The binder, an antibody Fv, covers a largely hydrophobic loop and the nearby chain ends of its target, a putative pre-16S rRNA nuclease from the Bacteroidota/Chlorobiota group. Every structure and binding effect here is computed, not measured.

Target: MDSSQPRIAAVDYGTRRVGLAVTDPLRLFAQPLGAFPPDEAVRQLQRLHERDGLATVVVGWPLLEDGTEGKATRRVEPFVGRLRNVLPGVVVVKQDERYTSQRAAEALVVAGVRKKARREKGRLDAAAATLILQDYLDEGGRE

Starting design: VH: EVQLQESGPSLVKPSQTLSLTCSVTGDSITKYVSNWIRKFPGNKLEYMGYIAVDGITAYSPSLKSRISITRDTSKNQHYLQLNSVTSEDTATYYCASMYARKGIMRDYWGQGTTLTVSS VL: DIVMTQSHKFMSTSVGHRVSITCKASQDIGKYLAWYQQKPGQSPKLLIYWASTRATGVPDRFTGSGSGTDFTLTISNVQSEDLADYFCQQMNSWPLTFGGGTKLEIK

A model of the two together, with the target as the first chain:
Amino acid sequence: MDSSQPRIAAVDYGTRRVGLAVTDPLRLFAQPLGAFPPDEAVRQLQRLHERDGLATVVVGWPLLEDGTEGKATRRVEPFVGRLRNVLPGVVVVKQDERYTSQRAAEALVVAGVRKKARREKGRLDAAAATLILQDYLDEGGRE
Amino acid sequence: EVQLQESGPSLVKPSQTLSLTCSVTGDSITKYVSNWIRKFPGNKLEYMGYIAVDGITAYSPSLKSRISITRDTSKNQHYLQLNSVTSEDTATYYCASMYARKGIMRDYWGQGTTLTVSS
Amino acid sequence: DIVMTQSHKFMSTSVGHRVSITCKASQDIGKYLAWYQQKPGQSPKLLIYWASTRATGVPDRFTGSGSGTDFTLTISNVQSEDLADYFCQQMNSWPLTFGGGTKLEIK
Repeated sequence: MDSSQPRIAAVDYGTRRVGLAVTDPLRLFAQPLGAFPPDEAVRQLQRLHERDGLATVVVGWPLLEDGTEGKATRRVEPFVGRLRNVLPGVVVVKQDERYTSQRAAEALVVAGVRKKARREKGRLDAAAATLILQDYLDEGGRE
Repeated sequence: EVQLQESGPSLVKPSQTLSLTCSVTGDSITKYVSNWIRKFPGNKLEYMGYIAVDGITAYSPSLKSRISITRDTSKNQHYLQLNSVTSEDTATYYCASMYARKGIMRDYWGQGTTLTVSS
Repeated sequence: DIVMTQSHKFMSTSVGHRVSITCKASQDIGKYLAWYQQKPGQSPKLLIYWASTRATGVPDRFTGSGSGTDFTLTISNVQSEDLADYFCQQMNSWPLTFGGGTKLEIK
């Protein structure tokens, strides 16, 4: 086994912008990478895989409140398929984000009290991806 | 109060395989990134590799053909194997457990074990 | 691999003084830098991560700064127990790499 693939990335998919987050090489922290149009987001993930190695891409999976799939998950599904095609050897997983979006919004409200001007829309998308990734890490890192 | 302790031989001959054990008490190793780091006589540190929470490994490219890191979760131990050693592998070897939660990183280290590779 | 350079292998100071230890990366690593302290006869211990965040239990007199390629660990009001080797380490790219270390002696 000669492949070292230390990184995990996460995706908060949108049709116009895709939020990306990535771990450090030890998989300890989730950090925002940015928000990009879908085609550029794929290129960012490919560059990261080539440069550092990706083990997993975690895609936010926007289930309905009752845990079933709907319009939002149908919109994300083709992007998951695309990632599986263009990132050979990388596991692409779906992460339930029903509670992540609420937590991201709550975190930004707290930060927004400290910082009232909000022209930082790309920051919000990347923040959501970061929370998706942090939840994934916390689930695997905590028993 | 996570505690780590390295164990293994202090002297190995060239071309042999070095095998070290890291024994962990105080918490399950399944919650941590389990790392091996070594310090050479010239005071230089090298990050050798790790085994992550999910069991996936990463190795320094300079060691990749010679290194193996494994674990036994029932014994709460992880292991370093380094094949085909030379005198350049003489170093103090440390195991370290690392984790982060909510932006706070913590590290726990063994005391280190000195290995000499000599004829 | 990213080469981390600490230009001073050895520094000497006195209790109560201020000292700064520098670290330079061979390429832009953002803020993904850690500092480790290793006291004589002990294992390394994390002091600073993300360039400027103190690890739990690290005194205020240790401060980290910098981003990109140039980083500094500053120790204000140096104490006798600060006698140690100090290593920077980048966390931007695999493999993780350390600086050559700076040994701080207290007169």

Numbering is sequential along each chain. Each trial edits the parent sequence, the best design so far.

Problem 1. Heavy-chain G to P at position 103, in CDR-H3. The glycine grazes target F29. Is this predicted to help or harm binding?

Solution. It harms it greatly, and no reliable pose emerges. Proline's ring may forbid a backbone shape the loop needs.

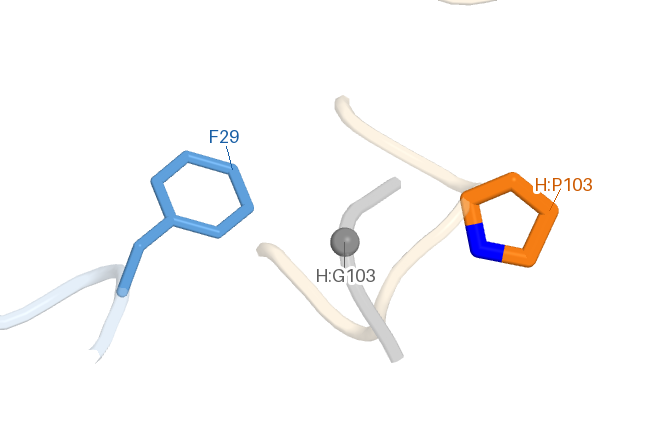
Heavy-chain G to P at position 103 near target F29, with old side chains gray, new ones orange and target residues blue. These views use one predicted model apiece and draw its polar contacts as dashes; only those that persist from model to model count as bonds in the text.

Problem 2. Light-chain Y to D at position 32 and W to L at position 50. The tyrosine packs and hydrogen-bonds with target Q31; the tryptophan rests against target F29. Is predicted binding gained or reduced?

Solution. Sharply reduced, with the pose uncertain. Adding charge or losing aromatic surface beside F29 could be responsible.

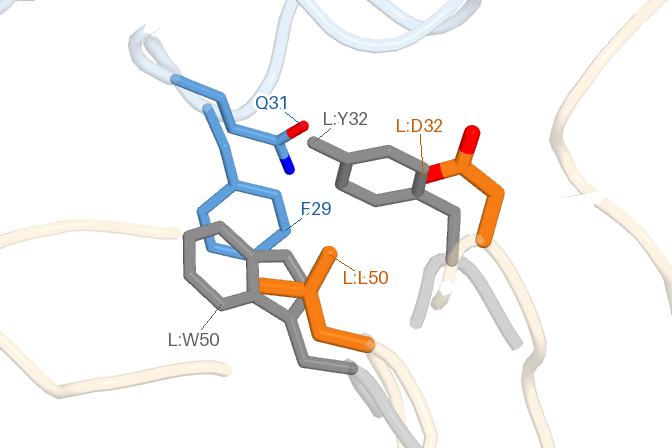
The light-chain edits at 32 and 50, overlaid on the parent pose, with target F29 and Q31.

Problem 3. Light-chain W to F at position 50 and M to I at position 91. The tryptophan meets target F29, the methionine target D24 and L26. How does modelled binding change?

Solution. It erodes badly, leaving no dependable pose. Both replacements are hydrophobic, so shape probably matters, though either could be at fault.

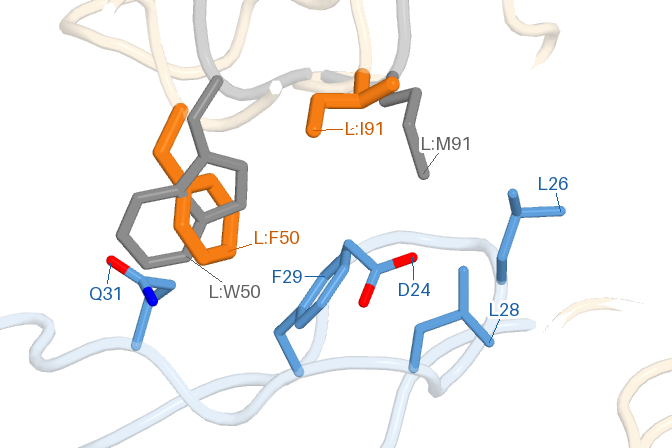
The light-chain edits at 50 and 91 with target D24, L26, L28, F29 and Q31.

Problem 4. Heavy-chain G to E at position 103, where glycine skims target F29. How is this variant expected to fare against the parent sequence?

Solution. About equally, so the parent stays. Glutamate also just skims F29, and light-chain M91 loses target D24. A side chain evidently fits, suggesting that proline's trouble is its backbone constraint.

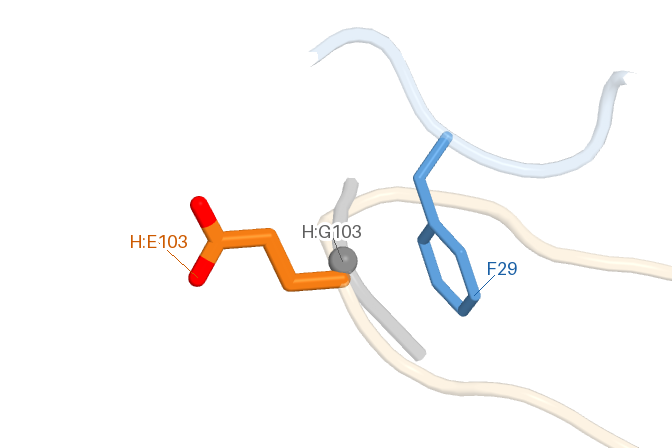
Heavy-chain G to E at position 103 with target F29.

Problem 5. Heavy-chain A to H at position 58, in CDR-H2. The alanine lightly touches target S4 and P6. Should this help or harm computed binding?

Solution. It harms it, and the pose is unreliable. The ring may crowd the target's N-terminal segment.

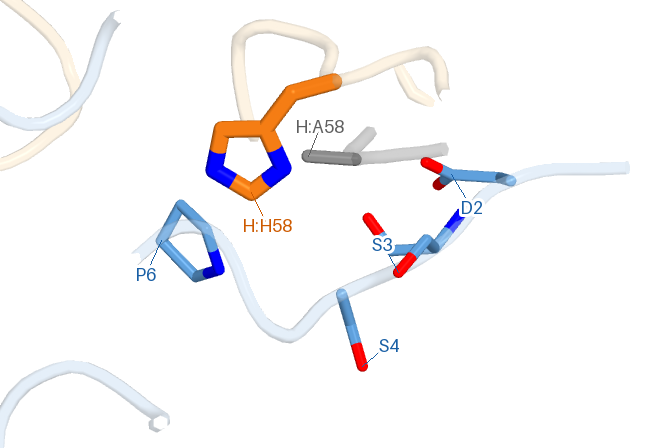
Heavy-chain A to H at position 58 with target D2, S3, S4 and P6.

Problem 6. Heavy-chain N to F at position 35 and light-chain Y to F at position 32. The asparagine brushes target L26; the tyrosine packs and hydrogen-bonds with target Q31. Does predicted binding rise or fall?

Solution. It is essentially unchanged, and neither edit is kept. The phenylalanines pack against L26 and Q31, and light-chain W94 reaches target S4. However, the Q31 hydrogen bond goes, as do contacts from heavy-chain Y47, Y50 and Y59. Gains and losses may cancel.

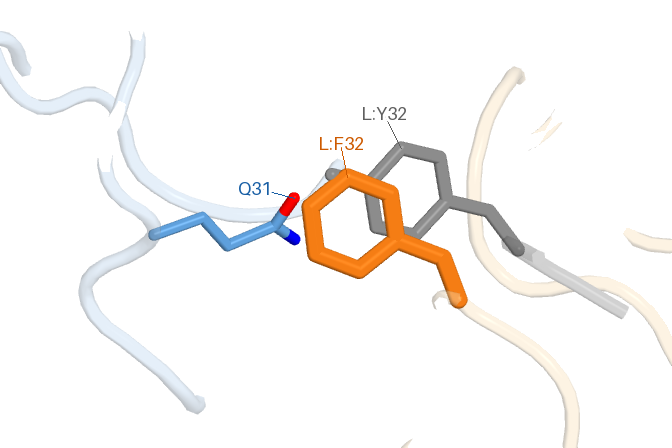
Light-chain Y to F at position 32 with target Q31.

Problem 7. Heavy-chain D to E at position 54 and A to L at position 100. The aspartate forms a salt bridge with target R27; the alanine nestles against target L28 and F29. What happens to modelled binding?

Solution. It weakens, with no trustworthy pose. Both side chains grow, so crowding at either site is plausible.

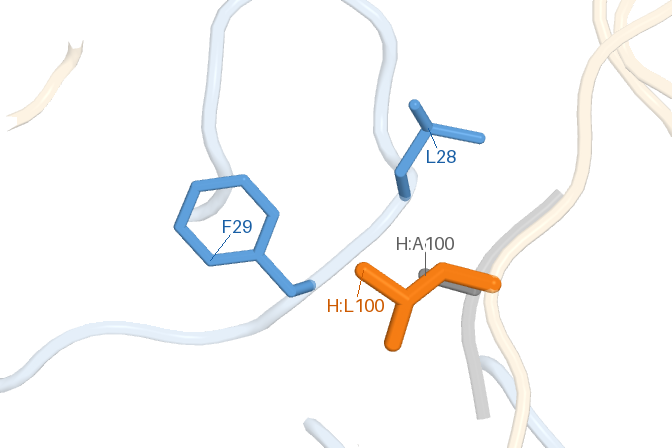
Heavy-chain A to L at position 100 with target L28 and F29.

Problem 8. Heavy-chain Y to L at position 50. The tyrosine lies against target P25 and L26 and hydrogen-bonds to the P25 backbone. How does the variant compare in prediction?

Solution. It fares far worse, and its placement is uncertain. Leucine offers neither the flat ring nor the hydroxyl that probably anchor this loop.

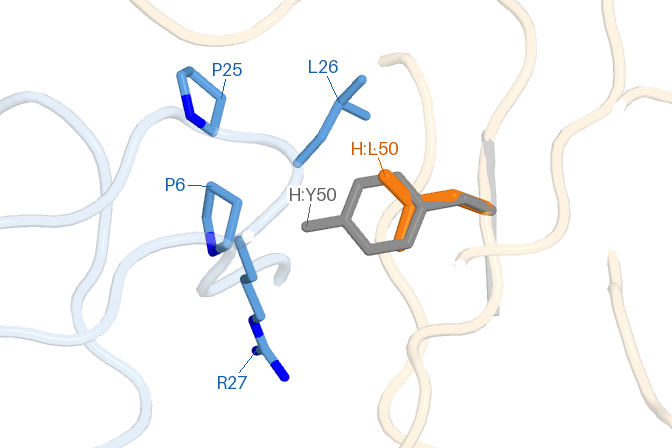
Heavy-chain Y to L at position 50, overlaid on the parent pose, with target P6, P25, L26 and R27.

Problem 9. Heavy-chain R to Y at position 101, in CDR-H3. The arginine only grazes target D138. Is that predicted to help or harm?

Solution. It helps, and the edit joins the parent sequence. Tyrosine packs against D138, in a target helix, although light-chain M91 loses target D24 and L26. A broad ring seems more useful here than a positive charge that forms no salt bridge.

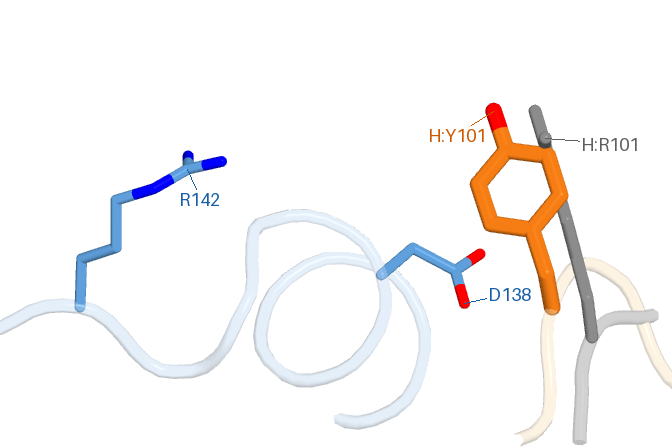
Heavy-chain R to Y at position 101 with target D138 and R142.

Problem 10. Heavy-chain Y to R at position 50. The tyrosine now contacts target P6, P25 and L26, keeping its backbone hydrogen bond. Is computed binding gained or reduced?

Solution. Heavily reduced, without a credible pose. Arginine can donate hydrogen bonds but, like leucine, apparently cannot replace the aromatic ring against this nonpolar surface.

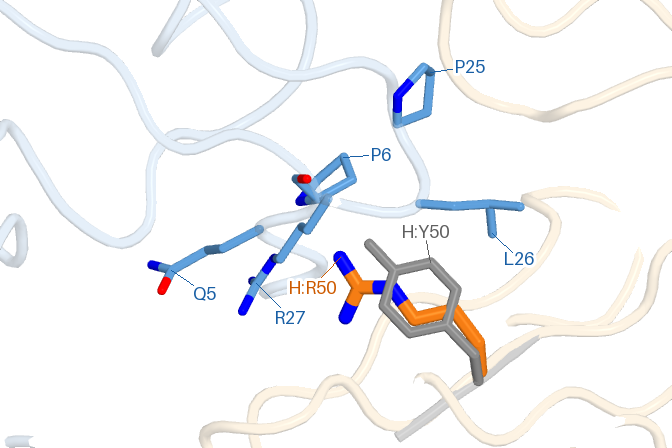
Heavy-chain Y to R at position 50, overlaid on the parent pose, with target Q5, P6, P25, L26 and R27.

Problem 11. Heavy-chain N to R at position 35 and Y to E at position 101. The asparagine brushes target L26; the tyrosine leans on target D138. How is binding expected to change?

Solution. It erodes severely, and the pose is in doubt. Arginine may bury a charge beside L26, or glutamate may repel D138; the pairing cannot distinguish them.

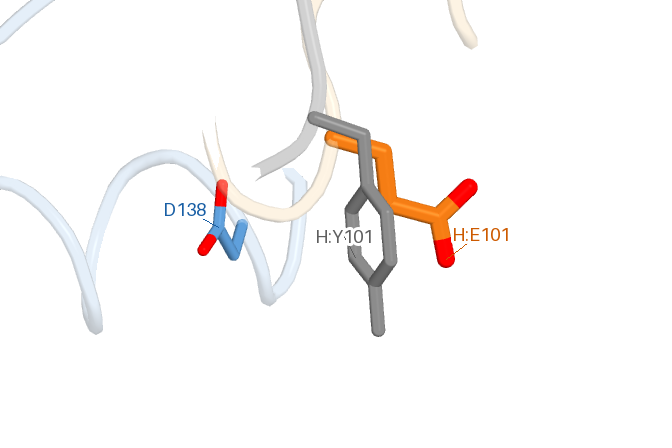
Heavy-chain Y to E at position 101, overlaid on the parent pose, with target D138.

Problem 12. Light-chain S to D at position 93, in CDR-L3. The serine makes glancing contact with target R7 and P25. How does the modelled variant fare?

Solution. Far worse, with no reliable pose. The serine's contacts do not explain this, since R7 might seem to welcome an acid.

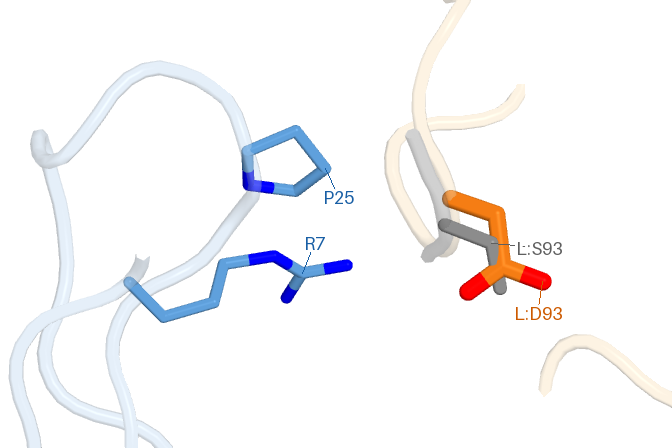
Light-chain S to D at position 93 with target R7 and P25.

Problem 13. Light-chain S to R at position 93, again starting from light contact with target R7 and P25. Does this help or harm predicted binding?

Solution. Neither, really, so serine stays. Arginine forms a salt bridge with target D52 but also presses against the like-charged target R51, perhaps cancelling the benefit. D52 might also disfavor aspartate here.

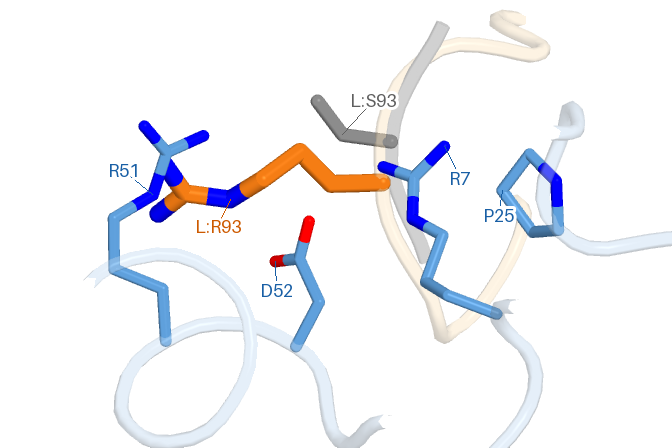
Light-chain S to R at position 93 with target R7, P25, R51 and D52.

Problem 14. Heavy-chain I to S at position 56 and light-chain Y to L at position 32. The isoleucine packs against target R27, the tyrosine against target Q31. Is modelled binding gained or reduced?

Solution. Gained, and both edits carry forward. Serine hydrogen-bonds to target Q5, leucine still meets Q31, and the pose shifts. Heavy-chain Y50 picks up Q5, and heavy-chain V53 and D54 reach target E143, while some packing on target P25, L26 and R27 disappears. Smaller side chains may permit this reseating, but neither edit can be credited alone.

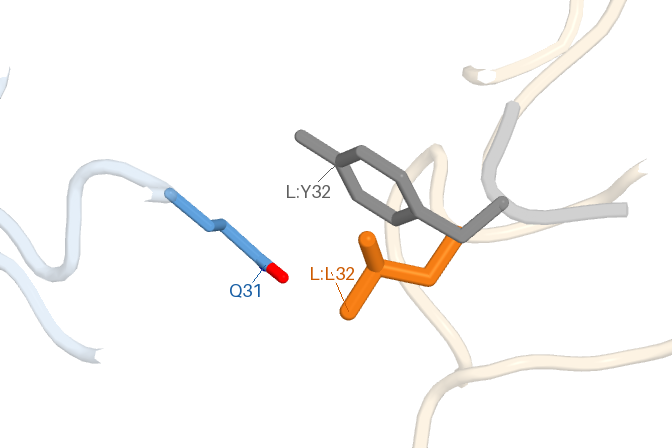
Light-chain Y to L at position 32 with target Q31.

Problem 15. Heavy-chain V to A at position 33, in CDR-H1. The valine sits against target L26. How does computed binding respond?

Solution. It erodes. Alanine scarcely reaches L26, probably leaving a hydrophobic gap. Heavy-chain M98 gains target L28, but heavy-chain S56 loses its bond to target Q5.

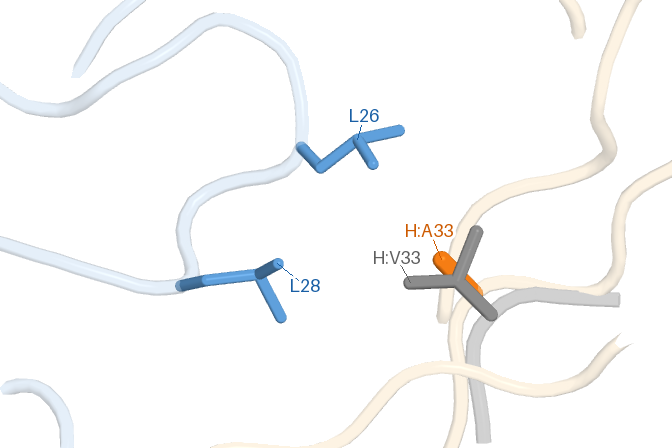
Heavy-chain V to A at position 33 with target L26 and L28.

Problem 16. Heavy-chain D to S at position 54. The aspartate hydrogen-bonds to target Q5, forms a salt bridge with target R27 and touches target E143. How is the variant predicted to fare?

Solution. Better, and the edit is kept. Serine retains only the E143 contact. Heavy-chain Y50 gains a hydrogen bond to target S4, while heavy-chain S56 loses its own to Q5. Removing a negative charge beside E143 may outweigh the lost salt bridge.

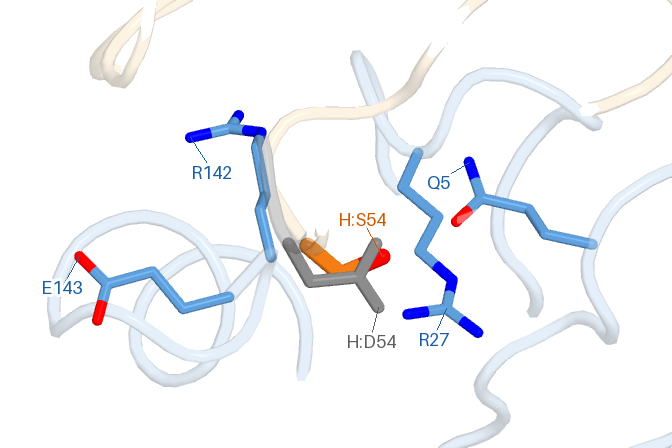
Heavy-chain D to S at position 54 with target Q5, R27, R142 and E143.

This last variant is the best overall, carrying heavy-chain S54, S56 and Y101 and light-chain L32. It is predicted to bind far better than the start, with moderate confidence in the interface.

Final design: VH: EVQLQESGPSLVKPSQTLSLTCSVTGDSITKYVSNWIRKFPGNKLEYMGYIAVSGSTAYSPSLKSRISITRDTSKNQHYLQLNSVTSEDTATYYCASMYAYKGIMRDYWGQGTTLTVSS VL: DIVMTQSHKFMSTSVGHRVSITCKASQDIGKLLAWYQQKPGQSPKLLIYWASTRATGVPDRFTGSGSGTDFTLTISNVQSEDLADYFCQQMNSWPLTFGGGTKLEIK

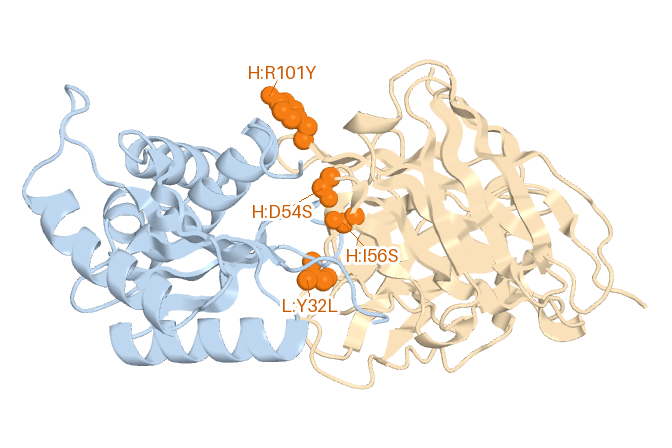
The final complex, target pale blue and binder pale orange, with side chains that differ from the start as orange spheres.

The predictions favor hydrophobic cover for target L26, L28 and F29, supplied by heavy-chain V33, Y50, A100 and M105 and light-chain Y49, M91 and L96. Heavy-chain 50 prefers tyrosine, which also hydrogen-bonds to target S4 and the backbone of Q5 and P25. Light-chain L32 and W50 flank target Q31; replacing that tryptophan fares poorly, though only in paired edits.

Near the target's acidic D138 and E143, the predictions favor neutral residues: an aromatic ring at heavy-chain 101 and a small polar side chain at heavy-chain 54. They argue against shrinking heavy-chain 33, adding bulk at heavy-chain 58, proline at heavy-chain 103 and aspartate at light-chain 93.